Target, a DUF4265 domain-containing protein from Xanthomonadaceae: MSADELMFRLAVEDAWPPVAKECLVCTVVSSGYRIEVPPFFIKEMSVGDLITIQRDSEGDVISWSHLVKSSRSTLWLMAYGDYSVEGVLDGLKRLGCNVEDLKQFRYFSIDVPEDCSLADLDQCLDGLDEENSALAYPSFRH

Starting design, a 66-residue minibinder: EEEITRVIIFDFDNQRIKISLNGDRLTLKVLEDDDDDGIEYYDDEILEELIKYFFDVNRKLFENRR

Backbone model:
């Protein structure tokens, strides 16, 4: 197994995503690429997904398809103003979630493992202030 | 041996801006063709404008999901 990186060329629709490309860490396997990090801007993709890809002449991924969908979910969290989400994020980490932090952009991509129960997840997420944060479920597999 | 973990590319204000996340560190670089002397770290003016743009676009999207 060898680690690699895939540069995804993102398709902007209705002004979203505000990003042209996103690089994902992956593992090369005989049938394709296994995704190793939760994406910030790619919907329908979770850690552990096995995908095939097509590249453009510069090597960027211009399309992809699932070969196998993992049982892990991806959540996106955005914190507005100076609202702190660290307590909720720490709770998610204690449940086994992996959090990727886009730092000054106050945007988080969250990998939810298969064995994290929805009840525990919901209890943790109930701590979010809906007027000062936003939550999305771009890939829900639970 | 050290891994570059995450890279995000913006097309903003007719510039291509690379954001790199390496551990706890975020760096910003304005890209040119063969030239690697972009603005590293926190150019207050460019980074602040980019963050504001990011916020405006993403907040609008999440509100439209209501």
């Amino acid at each position: 197994m060898s680690a690699d990186e895939l540069m995804f060329r993102l398709a902007v629709e209705d002004a979203w995503p505000p990003v042209a490309k996103e690089c994902l860490v992956c593992t090369v396997v005989s049938s394709g690429y296994r995704i190793e990090v939760p994406p910030f801007f790619i919907k329908e993709m979770s850690v552990g997904d096995l995908i095939t890809i097509q590249r453009d002449s510069e090597g960027d991924v211009i399309s992809w398809s699932h070969l196998v969908k993992s049982s892990r979910s991806t959540l996106w969290l955005m914190a507005y103003g100076d609202y702190s989400v660290e307590g909720v994020l720490d709770g998610l980490k204690r449940l086994g979630c992996n959090v990727e932090d886009l730092k000054q952009f106050r945007y988080f991509s969250i990998d939810v493992p298969e064995d994290c129960s929805l009840a525990d997840l919901d209890q943790c997420l109930d701590g979010l202030d809906e007027e000062n944060s936003a939550l999305a479920y771009p890939s829900f597999r639970h | 041996e050290e891994e570059i973990t995450r890279v995000i590319i913006f097309d903003f204000d007719n510039q291509r801006i690379k954001i790199s996340l390496n551990g706890d560190r975020l760096t910003l670089k304005v890209l040119e063709d063969d030239d690697d002397d972009g603005i590293e770290y926190y150019d207050d003016e460019i980074l602040e404008e980019l963050i504001k743009y990011f916020f405006d676009v993403n907040r609008k999207l999440f509100e439209n999901r209501r």

All structures here are computed, and every effect on binding is a prediction rather than a measurement.

The binder's first strand pairs, backbone to backbone, with target A20, K21 and C23. From that strand, binder R6 reaches the acidic target residues E22 and E100, while binder I8 and F10 face a hydrophobic surface formed by target P18, V19, F41, L102 and F105. The binder's helix runs from target F105 past P18 toward W16, M78, Y80 and Y107. Edits always name binder residues, and each mutant is compared with the working design, initially the starting sequence.

## Mutant 1

R6M+I19V+Y53F+F62W ranks far lower than the working design. The mutant cannot be placed reliably on the target, so only the old contacts offer clues. Methionine cannot keep the salt bridges from binder R6 to target E22 and E100, and tryptophan may be too large for the spot beside target M78 and Y107. The other edits alter side chains that meet target F105 and P18. No single edit can be assigned the loss.

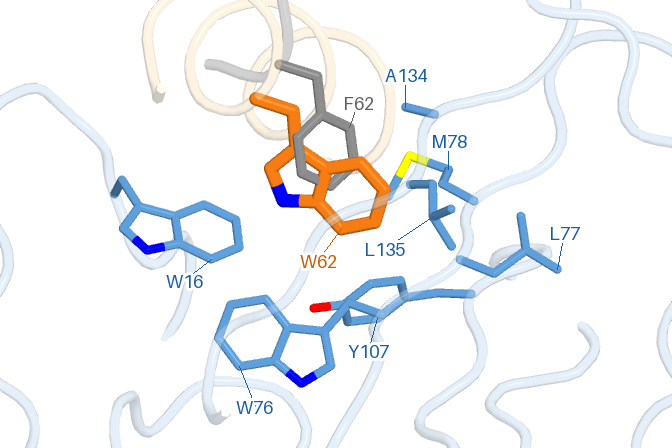
F62W near target M78, Y107 and A134, with the old side chain in gray, the new one in orange and target residues in blue. Dashes in these pictures mark polar contacts in a single prediction; a bond that most other predictions lack is treated as absent in the text.

## Mutant 2

I8T+L26Q+L47M+I51V is a much poorer predicted binder, with no dependable bound structure. In the working design, binder I8 lies against target V19, E22, F41 and L102, and the other three positions border target F105. Putting polar threonine and glutamine against these largely nonpolar surfaces is a plausible cost, though the edits are not separated.

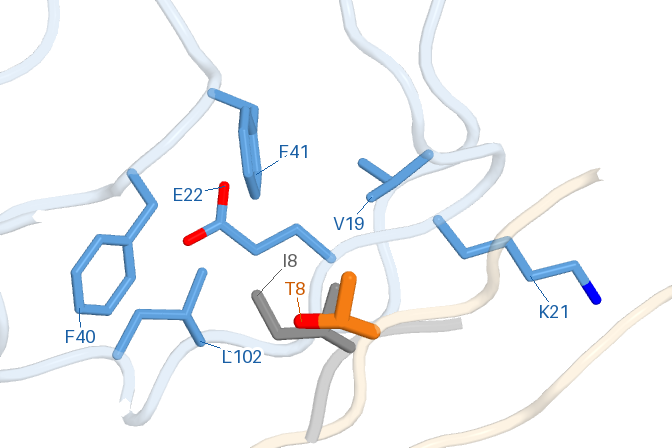
I8T among target V19, E22, F41 and L102.

## Mutant 3

R6A is expected to reduce affinity sharply. Binder R6 forms salt bridges with target E22 and E100, hydrogen-bonds to the backbone of target P38, and rests on target V37 and F40. Alanine has neither the charge nor the reach for this, and the binding mode becomes uncertain. This single edit shows that the prediction depends heavily on the arginine.

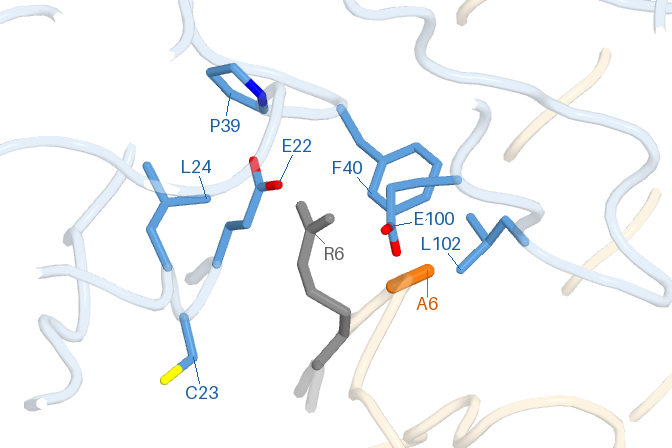
R6A, overlaid on the working design's pose, near target E22, F40 and E100.

## Mutant 4

With I19T, predicted affinity is lower. Binder I19, on the second strand, contacts target F105. The mutant's placement is unreliable, but a smaller side chain bearing a hydroxyl probably makes a poorer neighbor for that aromatic ring.

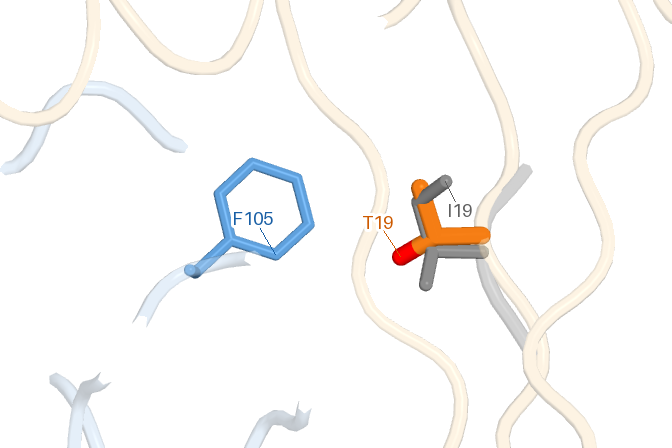
I19T beside target F105.

## Mutant 5

F62E ranks far lower. Binder F62, late in the helix, covers target M78, Y107, A134 and A136, and no convincing complex emerges with glutamate there. The likely penalty is twofold: the ring's packing is lost, and a charge faces a hydrophobic patch.

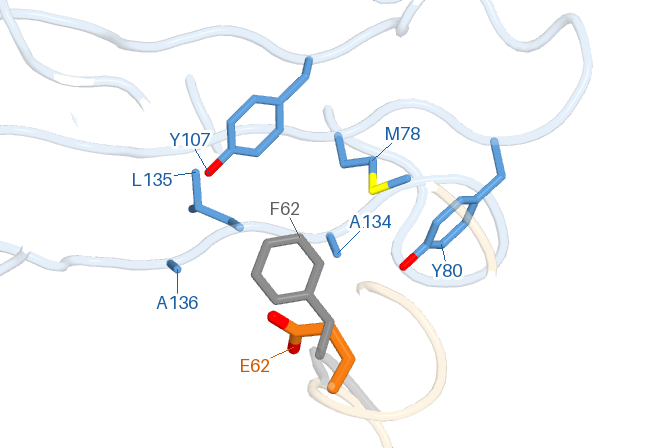
F62E, overlaid on the working design's pose, near target M78, Y107, A134 and A136.

## Mutant 6

G23N leaves predicted affinity about the same. Glycine and asparagine both only graze target K103 from a binder loop, so the added amide finds little to do. The edit is not kept.

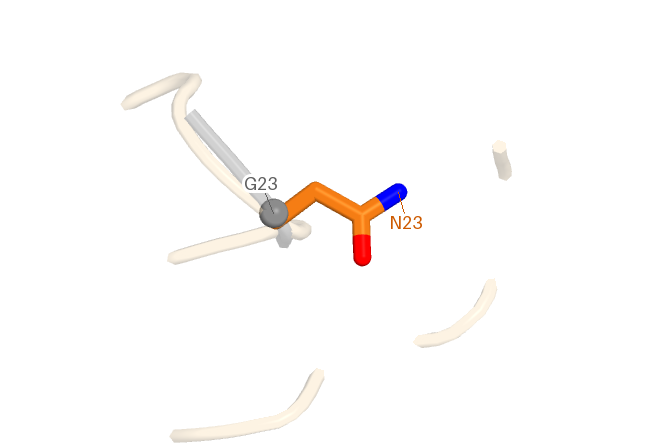
G23N, with no target residue near enough to draw.

## Mutant 7

L47A is a poorer predicted binder. Binder L47 only brushes target F105, so its direct contact does not explain the drop or the mutant's uncertain placement. The leucine may help seat the helix against the binder's own sheet.

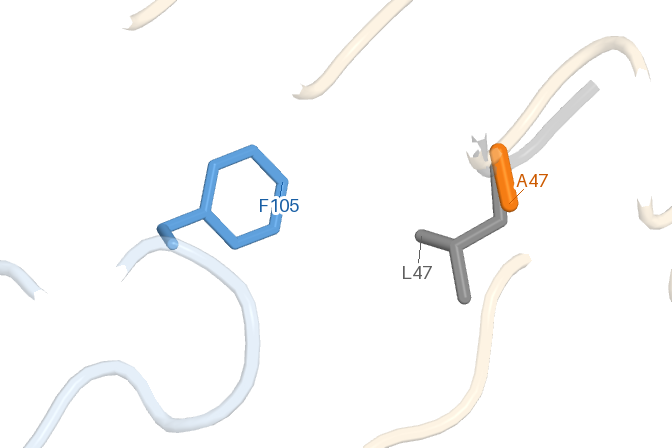
L47A near target F105.

## Mutant 8

Predicted affinity is much lower for R6M+D24M+V57A+L61V, and no trustworthy complex is obtained. The edits remove the charges that pair binder R6 with target E22 and E100, and binder D24 with target K103. They also shorten helix side chains resting on target P18 and W16. Given R6A, losing the arginine could be enough, though the others may contribute.

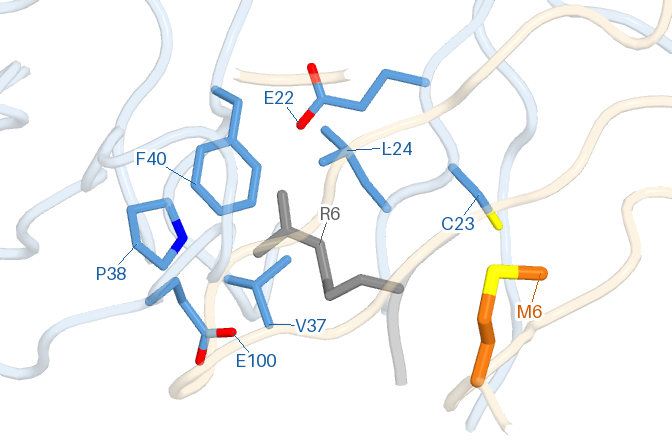
R6M, overlaid on the working design's pose, near target E22, V37, F40 and E100.

## Mutant 9

F55L ranks higher and becomes the working design. In the middle of the helix, phenylalanine contacts target M78 and Y80, whereas leucine keeps only M78. The contacts alone do not account for the gain. Perhaps a smaller hydrophobic side chain lets the helix settle more comfortably.

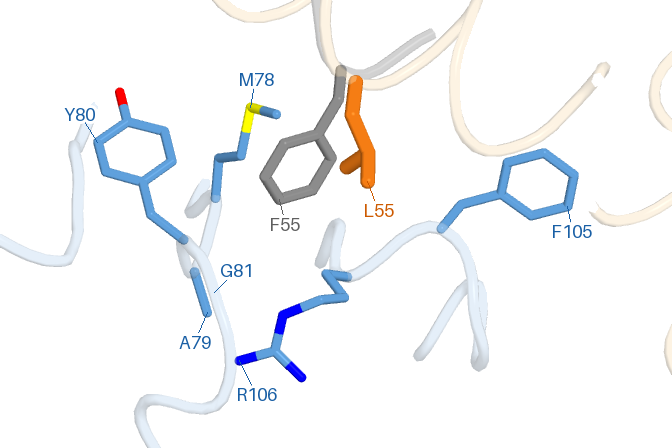
F55L near target M78, Y80, F105 and R106.

## Mutant 10

L61Y is expected to enhance affinity and is carried forward with F55L. Tyrosine keeps leucine's contact with target W16 and adds a hydrogen bond to target K43. A ring with a polar tip seems well suited to a tryptophan with a lysine nearby. Elsewhere, binder L55 picks up contact with target F105.

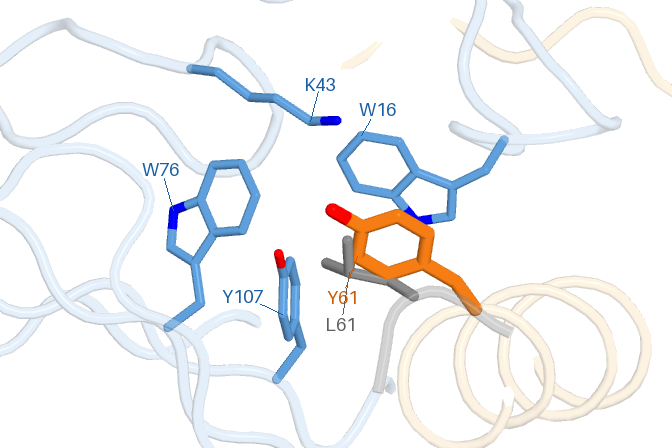
L61Y beside target W16 and K43.

## Mutant 11

I8F+L21V+R59E+E63R is a better predicted binder, and all four edits enter the working design. Binder F8 retains contact with target V19, E22 and F41 and also reaches F40 and L102, suggesting that it fills this hydrophobic hollow more fully. The smaller binder V21 stays on target L102 but leaves K103, possibly making room for the ring.

On the helix, binder E59 lies against target M78 and Y80 as the arginine did, while binder R63 turns a glancing contact with Y80 into packing. Binder I4 and L26 gain contacts with target V37 and Q104, respectively, and binder D11 and L50 lose theirs with target A20 and F105. The credit belongs to the set as a whole.

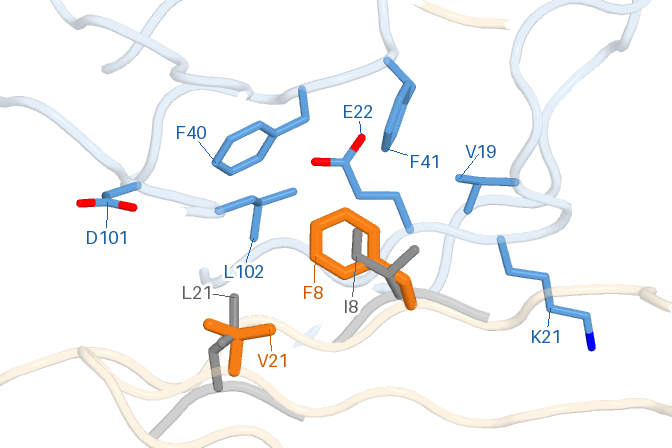
I8F+L21V among target V19, E22, F40, F41 and L102.

## Mutant 12

R25T+Y53G+L55Q+N58I ranks lower. Binder I58 touches target W16, F41, M78 and Y107 but gives up asparagine's hydrogen bond to W16. Binder Q55 stays on target F105, leaves R106 and hydrogen-bonds to the backbone of target Q104, which binder T25 just skims. Y53G removes a contact with target P18 and puts a flexible glycine in the helix.

Binder G23 and L26 gain contacts, but binder F10 loses target P18 and F105, and binder F54 loses target F41. The new interactions apparently fail to offset lost aromatic packing, the lost hydrogen bond or a less stable helix.

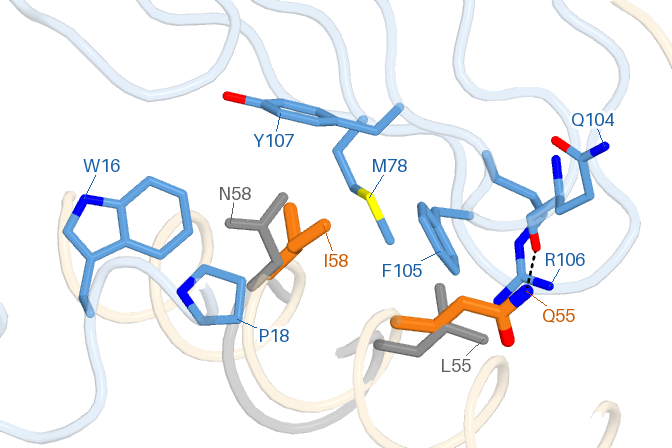
N58I+L55Q near target W16, M78, Q104, F105 and Y107.

## Mutant 13

V7W+N58I+Y61F+F62V is expected to reduce affinity greatly, and its bound arrangement is unresolved. The edits remove the groups through which binder N58 and Y61 hydrogen-bond to target W16 and K43. Valine is also unlikely to span the patch under binder F62, which now includes target W76 and L135, and tryptophan adds bulk to the pairing strand. The result is consistent with F62E, but isolates no cause.

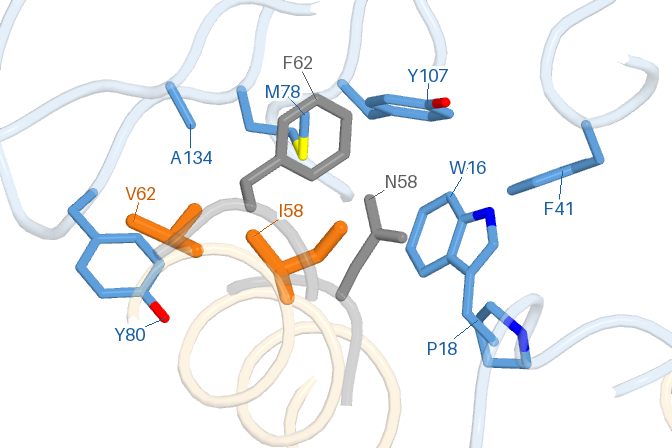
F62V+N58I near target W16, M78, Y107 and A134.

## Mutant 14

V7T ranks about level with the working design and is not adopted. Both residues make the same backbone hydrogen bond with target C23. Threonine shares valine's branched, strand-friendly shape, which probably preserves the pairing.

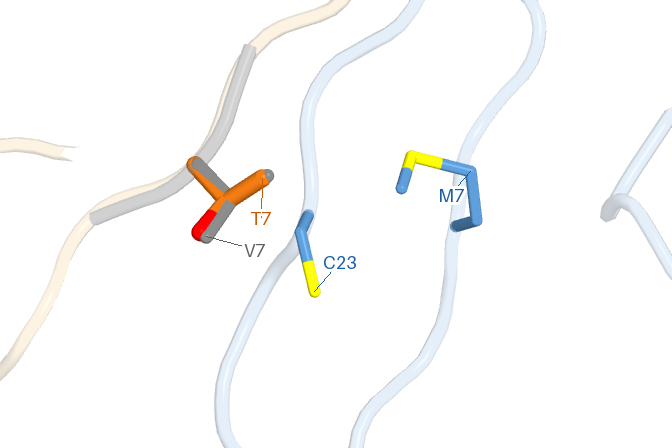
V7T beside target M7 and C23.

## Mutant 15

With N64R, predicted affinity is essentially unchanged, and the working design stays as it is. Binder N64 has no stable target contact, and arginine only just reaches target D14. The opposite charges form no steady salt bridge.

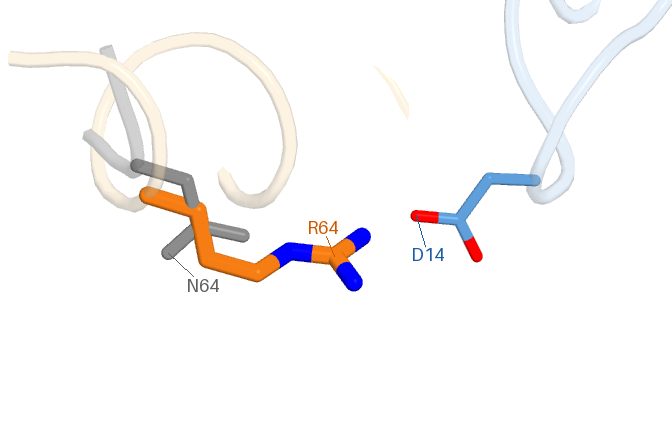
N64R near target D14.

## Mutant 16

D44E is a comparable predicted binder and is not retained. Neither acid makes lasting contact with the target from this helix position, so the extra length appears to matter little.

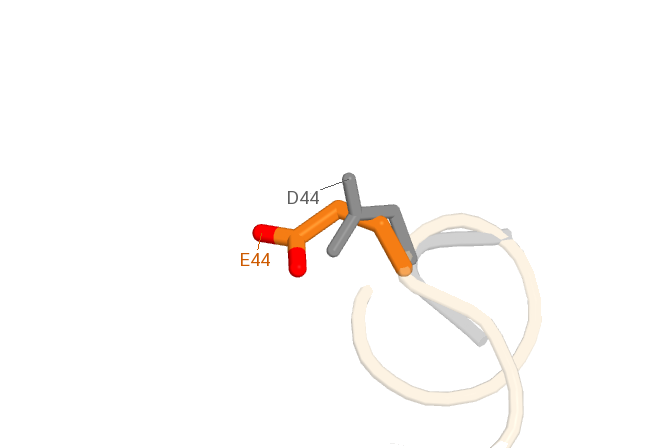
D44E, with no target residue close enough to show.

## Mutant 17

N14G ranks about the same and is set aside. This binder loop position has no steady partner on the target with either residue, which fits the neutral result.

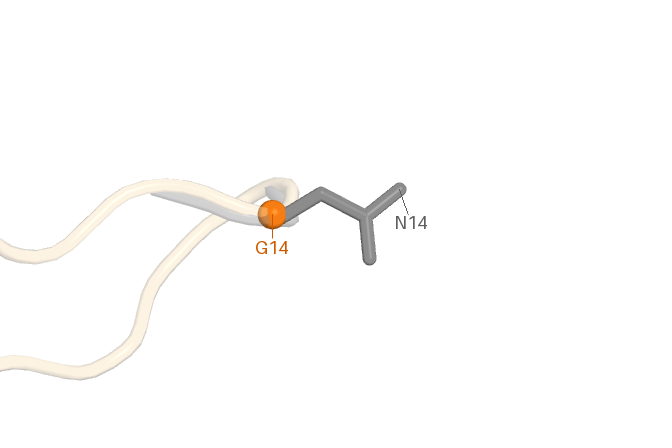
N14G, with no target residue within drawing range.

## What the predictions favor

The best design carries I8F+L21V+F55L+R59E+L61Y+E63R, from mutants 9, 10 and 11, and ranks far higher than the start.

Final sequence: EEEITRVFIFDFDNQRIKISVNGDRLTLKVLEDDDDDGIEYYDDEILEELIKYFLDVNEKYFRNRR

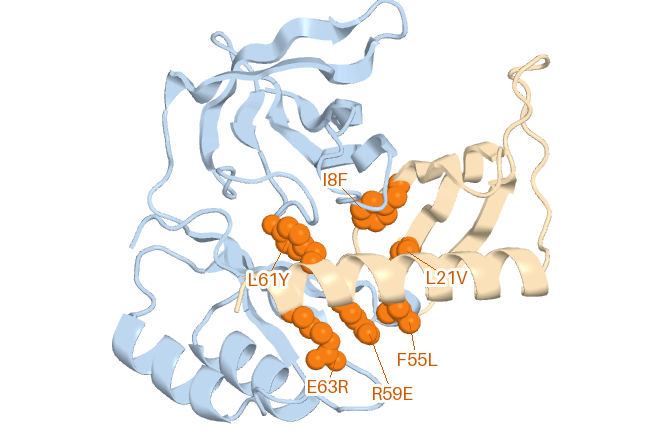
The final complex, with the target in pale blue, the binder in pale orange and side chains that differ from the start as orange spheres.

The predictions favor a binder that pairs a strand with target A20, K21 and C23 and covers the adjoining hydrophobic surface. On that strand, position 6 calls for arginine to bridge target E22 and E100. Position 7 works through its backbone and accepts valine or threonine. Positions 8 and 10 carry large hydrophobic side chains, both phenylalanine in the best design, although binder F8 is supported only together with V21, E59 and R63.

On the helix, the favored residues are phenylalanine at 62 over target M78, Y107 and A134, leucine rather than phenylalanine at 55, and tyrosine at 61 to meet target W16 and K43. Binder F54 packs centrally and binder N58 hydrogen-bonds to target W16, but neither is tested alone.

The predictions argue against removing binder R6, putting an acid at 62, making position 19 smaller and polar, or trimming binder L47 to alanine despite its slight target contact. The edits tried at the peripheral binder positions 14, 23, 44 and 64 bring no predicted benefit.